Side-chain edits in a minibinder against a Thermofilum pendens protein

The target was a dinitrogenase iron-molybdenum cofactor biosynthesis domain-containing protein from Thermofilum pendens, possibly represented by a single domain.

Target sequence: MKVLVPAVRVNDSLLLAPSADVCPLYAVYELEKGGFKLVKVVASRGSGSSALREAVESERPDIVIVPEAAEVRELEMLGVGVCRSRELEVEKALRELGGTPP

Starting binder, 91 residues: SKVEEEAKEIWEEVIEKILKVSKKEGLKEVVQVFWSDFVLIVQNPKRAEKYLKEMKRYVEVLKKKNDPEIIEKIYEIVYKALKKVVKKLKQ

Structure prediction before any mutation:
Amino acid sequence: MKVLVPAVRVNDSLLLAPSADVCPLYAVYELEKGGFKLVKVVASRGSGSSALREAVESERPDIVIVPEAAEVRELEMLGVGVCRSRELEVEKALRELGGTPP
Amino acid sequence: SKVEEEAKEIWEEVIEKILKVSKKEGLKEVVQVFWSDFVLIVQNPKRAEKYLKEMKRYVEVLKKKNDPEIIEKIYEIVYKALKKVVKKLKQ
């Protein structure tokens, strides 16, 4: 399962970006049985909905992870699955997603 | 829009204040978190209370990864600027 994460790097950690279309990078993970693997990190090419749309169309993720408060209208229009996480650290959000089968 | 351009001007002032507080330690990544919140509020001022609540949660995480006194000072600067923006957007 391919997961796109709009993110901000803080020291050695990735945090979920508060806004999916205003973020410095998109992290791409592969969710495997019992874990996850970082595939790549892509720099955002600016701001706004075009950066998000380009990342979704290029990577074709199954799910995009966003924080609870995030705006998701653009993601819904793109038809990609959306997961809202209460965890703000990306790896904790991925563990939560991977530990709860659909 | 003119509101978004005015918000950018306010944010430039915020950046100048943040740089003065954190001269020795470039906190560019931390600033990016707050910038993302700033844009969310400008685009959806009716939801500002929700975004400010979430921003506090980010502050607690950031304090664990950085000097908490510096993070608190940055938060105060950003919070004051956000209150100005919200007030202007309600006019």

The target site combined strand residues, including Val8, Val10, Leu15, Leu16 and Pro67, with loops bearing Pro18 to Pro24, Glu68 to Glu71, and Arg86 to Glu89. The binder faced it with helices 2 and 3 and their connecting loop. All structures and binding effects described here came from prediction, with none measured in a laboratory. Each variant was made from the best design so far, called the parent sequence, and all edits refer to the binder.

When p.Leu40Ser and p.Gln43Arg were made together, predicted recognition of the target improved. On helix 2, Leu40 had rested against the target's Pro18 and Ser19, which serine only grazed. Gln43 had lacked a steady partner, whereas arginine formed a salt bridge with target Asp21. The new charge pair plausibly helped, although neither edit was tested alone. Both were carried forward.

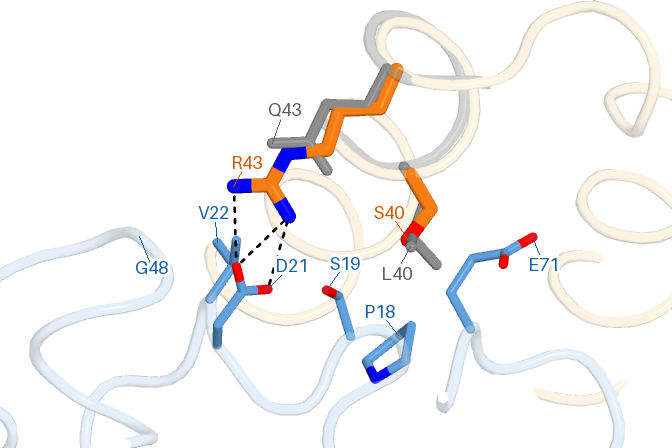
Edits p.Leu40Ser and p.Gln43Arg near target Pro18, Ser19 and Asp21, with old side chains in gray, new ones in orange and target residues in blue. These views use one predicted model apiece and draw its polar contacts as dashes; only those that persist from model to model count as bonds in the text.

For p.Ser36Asp, modelled binding deteriorated sharply relative to the parent sequence. Ser36, on helix 2, had sat against target Pro18 and Val22 and hydrogen-bonded to the backbone of Ser19 and Val22. The variant could not be placed reliably on the target. A charged carboxylate probably suited this close-fitting spot poorly.

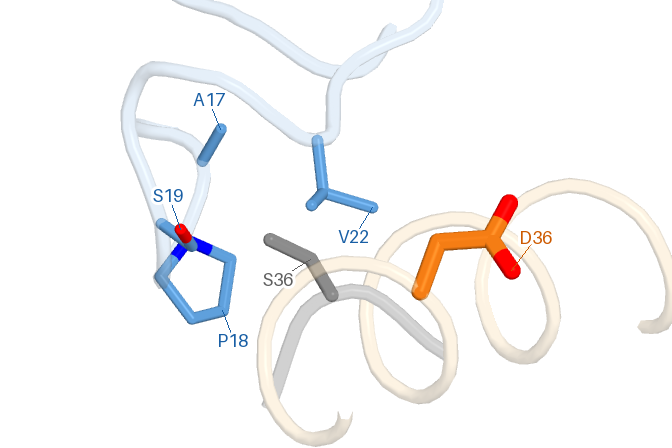
Edit p.Ser36Asp, laid onto the earlier design's pose, with target Pro18, Ser19 and Val22.

Predicted binding strength for the p.Tyr51His variant was higher than for the parent sequence. On helix 3, tyrosine had touched target Ala69 and hydrogen-bonded to Glu71. Histidine preserved both interactions and also lay against Glu71, suggesting that the smaller polar ring fitted this loop more closely. The edit was kept.

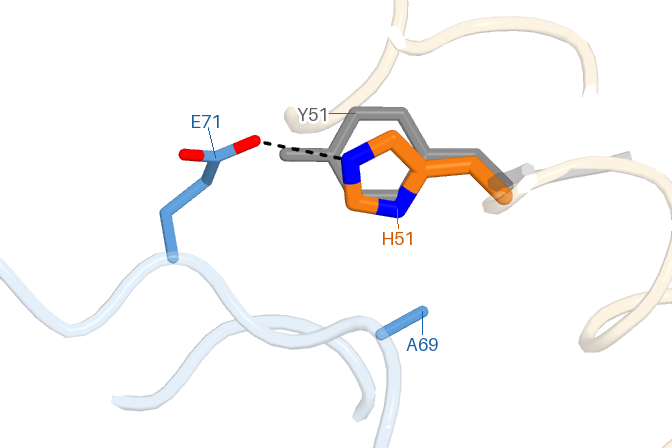
Edit p.Tyr51His beside target Ala69 and Glu71.

Swapped into the parent sequence, p.Ser40Phe severely impaired computed binding. The ring made more contact than serine had, reaching target Ser19 and Glu71. However, the binder's His51 lost its hydrogen bond to Glu71, gaining one to the Ala69 backbone, while Arg47 lost its own bond to that backbone. The bulky ring may have disturbed this polar network.

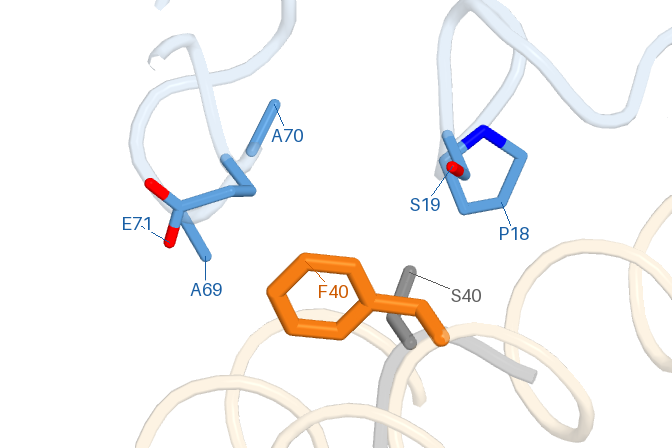
Edit p.Ser40Phe among target Pro18, Ser19, Ala69 and Glu71.

When p.Lys50Arg was made, predicted recognition continued essentially unaltered. The helix 3 lysine had leaned on target Ala69, while arginine only brushed Glu68 and Ala69, so this contact seemed to contribute little. Lys50 stayed.

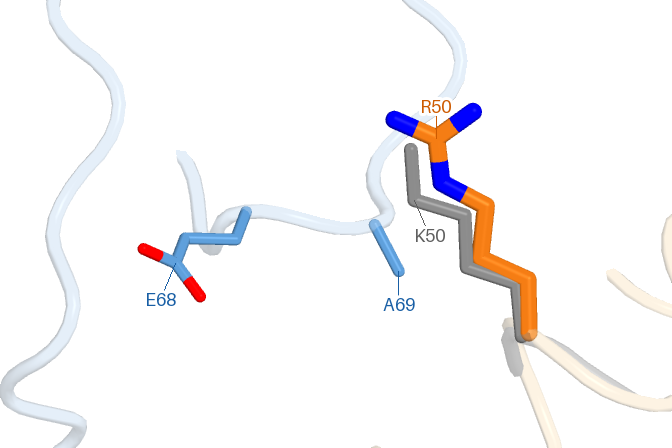
Edit p.Lys50Arg near target Glu68 and Ala69.

For p.Ser40Pro with p.Arg47Lys, modelled binding remained about the same. Proline, like serine, made only glancing contact. In the connecting loop, Lys47 maintained the salt bridge to target Glu71 but lost arginine's hydrogen bond to the Ala69 backbone. The binder's Lys50 picked up bonds to both residues, perhaps compensating. Neither edit was retained.

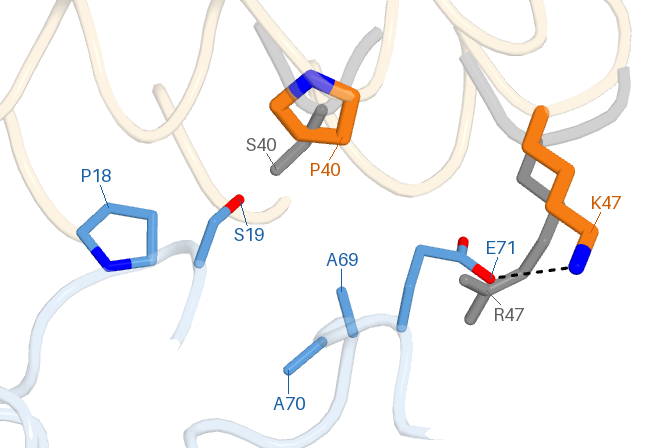
Edits p.Ser40Pro and p.Arg47Lys with target Ser19, Ala69 and Glu71.

Predicted binding strength for the variant carrying p.His51Trp and p.Glu54Phe was far below that of the parent sequence. His51 had hydrogen-bonded to target Glu71, and Glu54, a turn along helix 3, had lain against Pro67 and Ala69 while bonding to the backbone of Glu68 and Ala69. No dependable bound arrangement emerged. Two large aromatics may have crowded this loop, but their effects could not be separated.

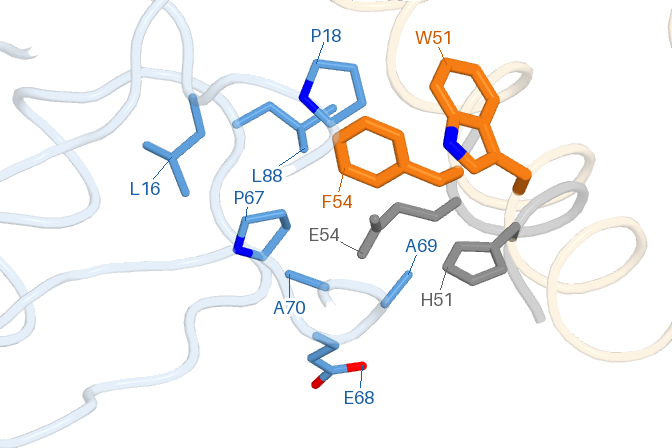
Edits p.His51Trp and p.Glu54Phe facing target Pro67, Glu68, Ala69 and Ala70.

Introduced into the parent sequence, p.Lys65His did not appreciably alter computed binding. Lys65, on helix 3, had formed a salt bridge with target Glu89, a hydrogen bond with Ser13 and a contact with Val10. Histidine kept only the main-chain hydrogen bond to target Asn11, suggesting that those side-chain interactions were dispensable. The edit was not adopted.

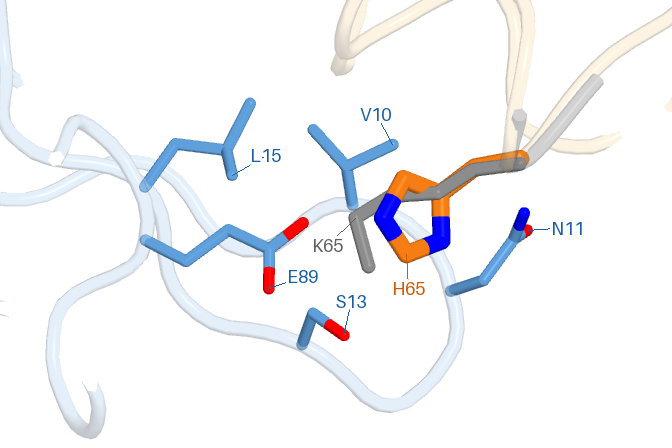
Edit p.Lys65His near target Val10, Asn11, Ser13 and Glu89.

When p.Ser36Phe and p.Arg47Phe were combined, predicted recognition deteriorated greatly. Phe36 spread across target Val8, Pro18, Val22, Cys23 and Pro24 but could not supply serine's hydrogen bonds. Phe47 gave up the salt bridge and scarcely reached target Glu71. The added nonpolar contact apparently failed to offset the polar losses, though either edit could have dominated.

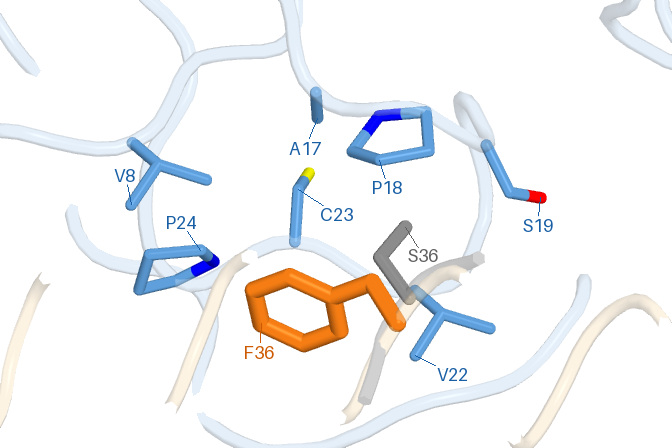
Edit p.Ser36Phe against target Val8, Pro18, Val22, Cys23 and Pro24.

For p.Gln32Trp with p.Ser36Thr, modelled binding deteriorated. Trp32, on helix 2, extended glutamine's contact with target Pro24 to Val8 and Cys23. Thr36 still touched target Pro18 and Val22 but, despite its hydroxyl, lost the backbone hydrogen bonds. The binder's Glu29, Val33 and Val39 also lost contacts, so the extra bulk of either edit may have unseated the helix.

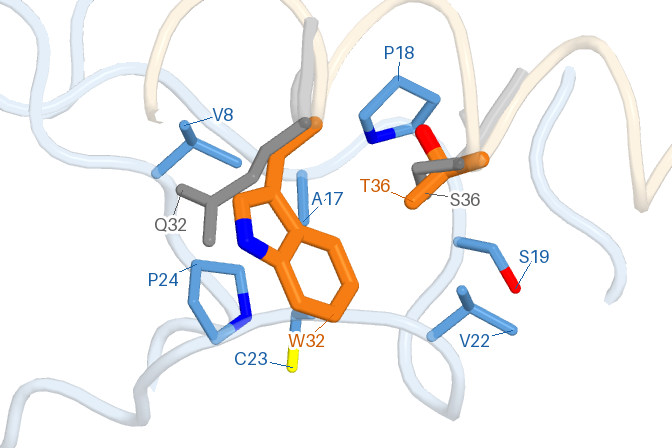
Edits p.Gln32Trp and p.Ser36Thr with target Val8, Pro18, Ser19, Val22 and Pro24.

Predicted binding strength for the variant with p.Arg43Leu and p.Tyr58Trp was much lower than for the parent sequence. Leu43 lost arginine's bonds to target Ser19 and Asp21 and found no steady replacement. On helix 3, Trp58 preserved tyrosine's hydrogen bond to the target's Leu16 backbone and its contacts with Pro18 and Leu88, but traded packing against Leu15 and Leu16 for Pro67. The missing charge pair, the altered ring fit, or both could have been responsible.

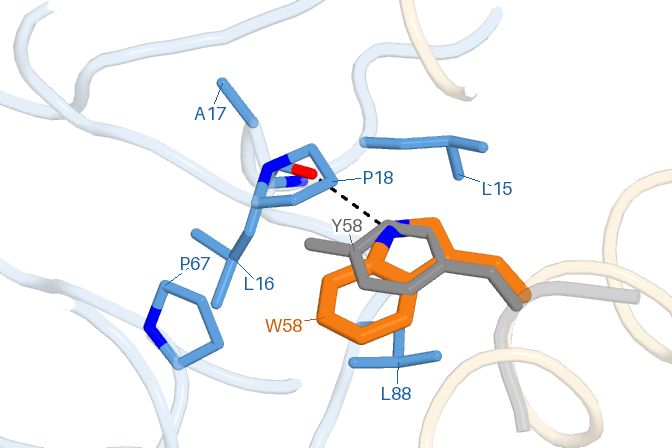
Edit p.Tyr58Trp among target Leu15, Leu16, Pro18, Pro67 and Leu88.

Placed together in the parent sequence, p.Glu29Gln and p.Asp37Ala boosted computed binding. Both lay on helix 2. Gln29 kept glutamate's contacts with target Arg9 and Val10 and added a hydrogen bond to the Asn11 backbone, which an amide can donate and a carboxylate cannot. Ala37 touched target Pro18 as aspartate had, without holding a charge against its nonpolar ring. Either change could have helped, and both were carried forward.

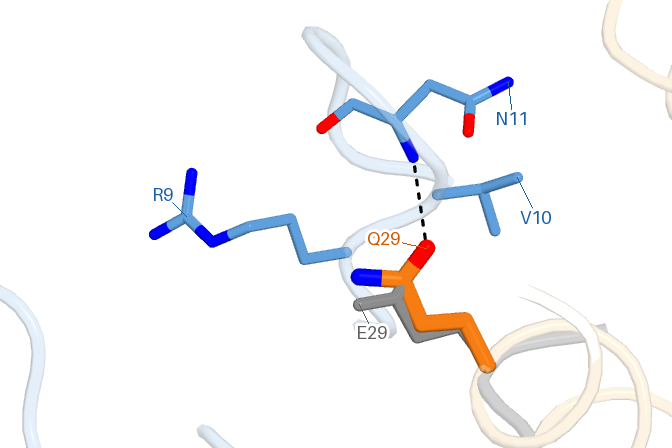
Edit p.Glu29Gln beside target Arg9, Val10 and Asn11.

When p.Glu54Pro and p.Arg57Lys were made, predicted recognition fell steeply. Pro54 touched only target Ala69, losing glutamate's backbone hydrogen bonds and its contact with Pro67. Lys57 still bonded to the target's Arg86 backbone but no longer lay against Leu88. The binder's Asn44 and Arg47 also lost hydrogen bonds. Proline may have distorted helix 3, although its effect was not isolated.

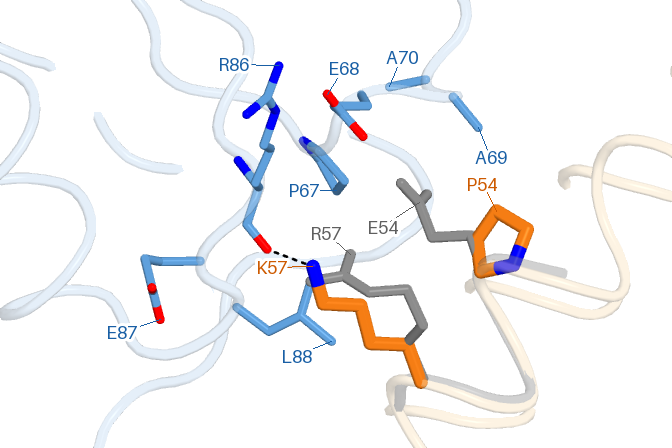
Edits p.Glu54Pro and p.Arg57Lys with target Pro67, Glu68, Ala69, Arg86 and Leu88.

For p.Lys2Leu with p.Arg47Lys, modelled binding persisted roughly unchanged. Position 2, at the binder's amino terminus, had no steady target contact in either form. Lys47 only skimmed target Glu71, losing arginine's salt bridge and its bond to Ala69 at no evident cost. The parent sequence stood.

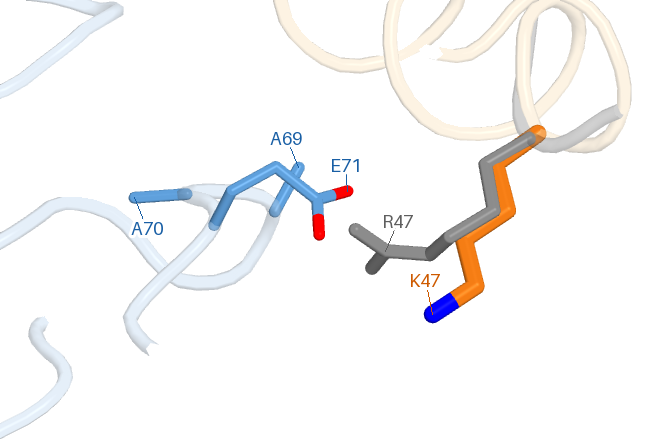
Edit p.Arg47Lys near target Ala69, Ala70 and Glu71.

Predicted binding strength for the p.Lys65Leu variant was about level with the parent sequence. Leucine gave up the bonds to target Ser13 and Glu89, rested on Val10 and Leu15, and kept the main-chain bond to Asn11. As with histidine, the side chain's identity seemed to matter little, and Lys65 remained.

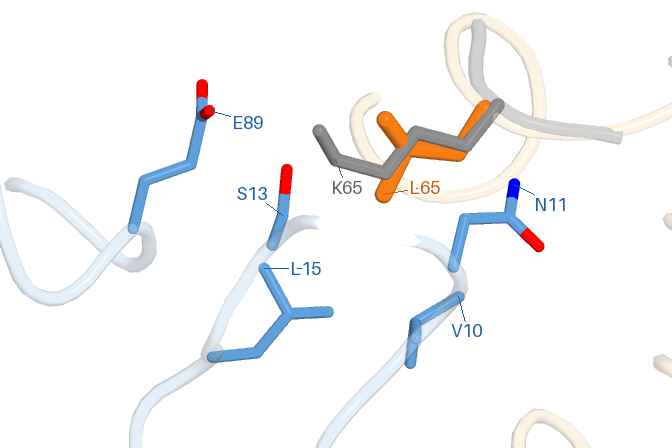
Edit p.Lys65Leu with target Val10, Asn11, Ser13, Leu15 and Glu89.

Swapped into the parent sequence alone, p.Arg47Lys left computed binding much as it was. Lysine again made only marginal contact with target Glu71, implying that arginine's salt bridge and backbone hydrogen bond were not essential. Arg47 was retained.

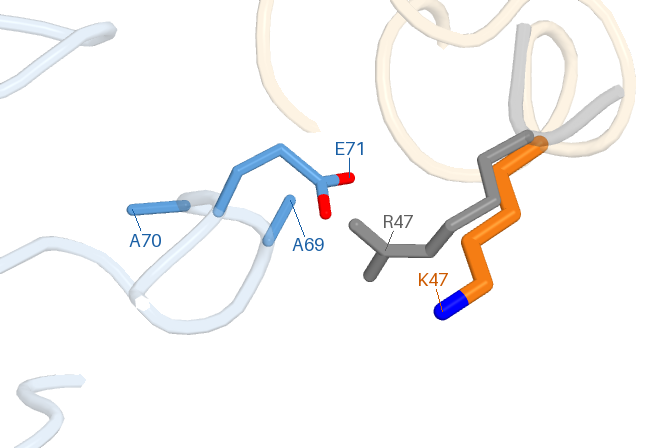
Edit p.Arg47Lys alongside target Ala69, Ala70 and Glu71.

The best design overall carried p.Glu29Gln, p.Asp37Ala, p.Leu40Ser, p.Gln43Arg and p.Tyr51His. It was predicted to bind far better than the starting design, and its interface was modelled with confidence.

Final binder: SKVEEEAKEIWEEVIEKILKVSKKEGLKQVVQVFWSAFVSIVRNPKRAEKHLKEMKRYVEVLKKKNDPEIIEKIYEIVYKALKKVVKKLKQ

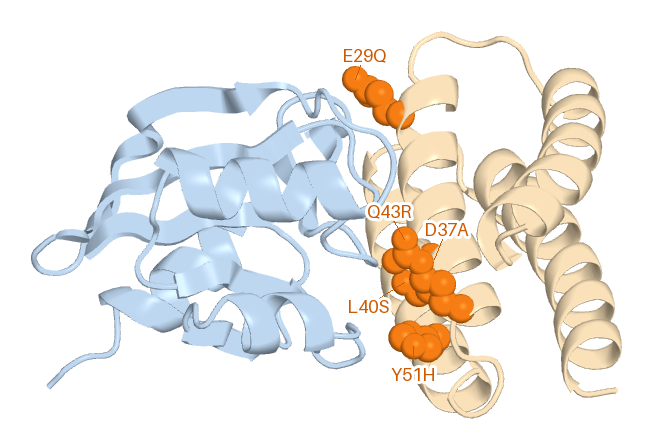
The whole final complex, with the target in pale blue, the binder in pale orange and side chains differing from the start as orange spheres.

On helix 2, the predictions favored a small serine at binder position 36, bonded to the target's Ser19 and Val22 backbone, and every variant replacing it fared worse. They also favored neutral Gln29 near target Asn11 together with Ala37 on Pro18, and Arg43 opposite target Asp21 together with a compact residue at 40, though each pair was supported only jointly. On helix 3, they preferred His51 to tyrosine beside target Glu71. They supported keeping Glu54 against the target's Glu68 and Ala69 backbone, Arg57 on Leu88, and Tyr58 among Leu15, Leu16, Pro18 and Leu88, although these three were changed only in pairs of edits. Binder positions 47, 50 and 65 tolerated lysine, arginine, and histidine or leucine, respectively. The changes to avoid were a negative charge at 36, phenylalanine at 40 and, less certainly, proline at 54 or larger aromatics elsewhere along the interface. Overall, the predictions favored closely fitting side chains that hydrogen-bonded to the target's loops over added bulk.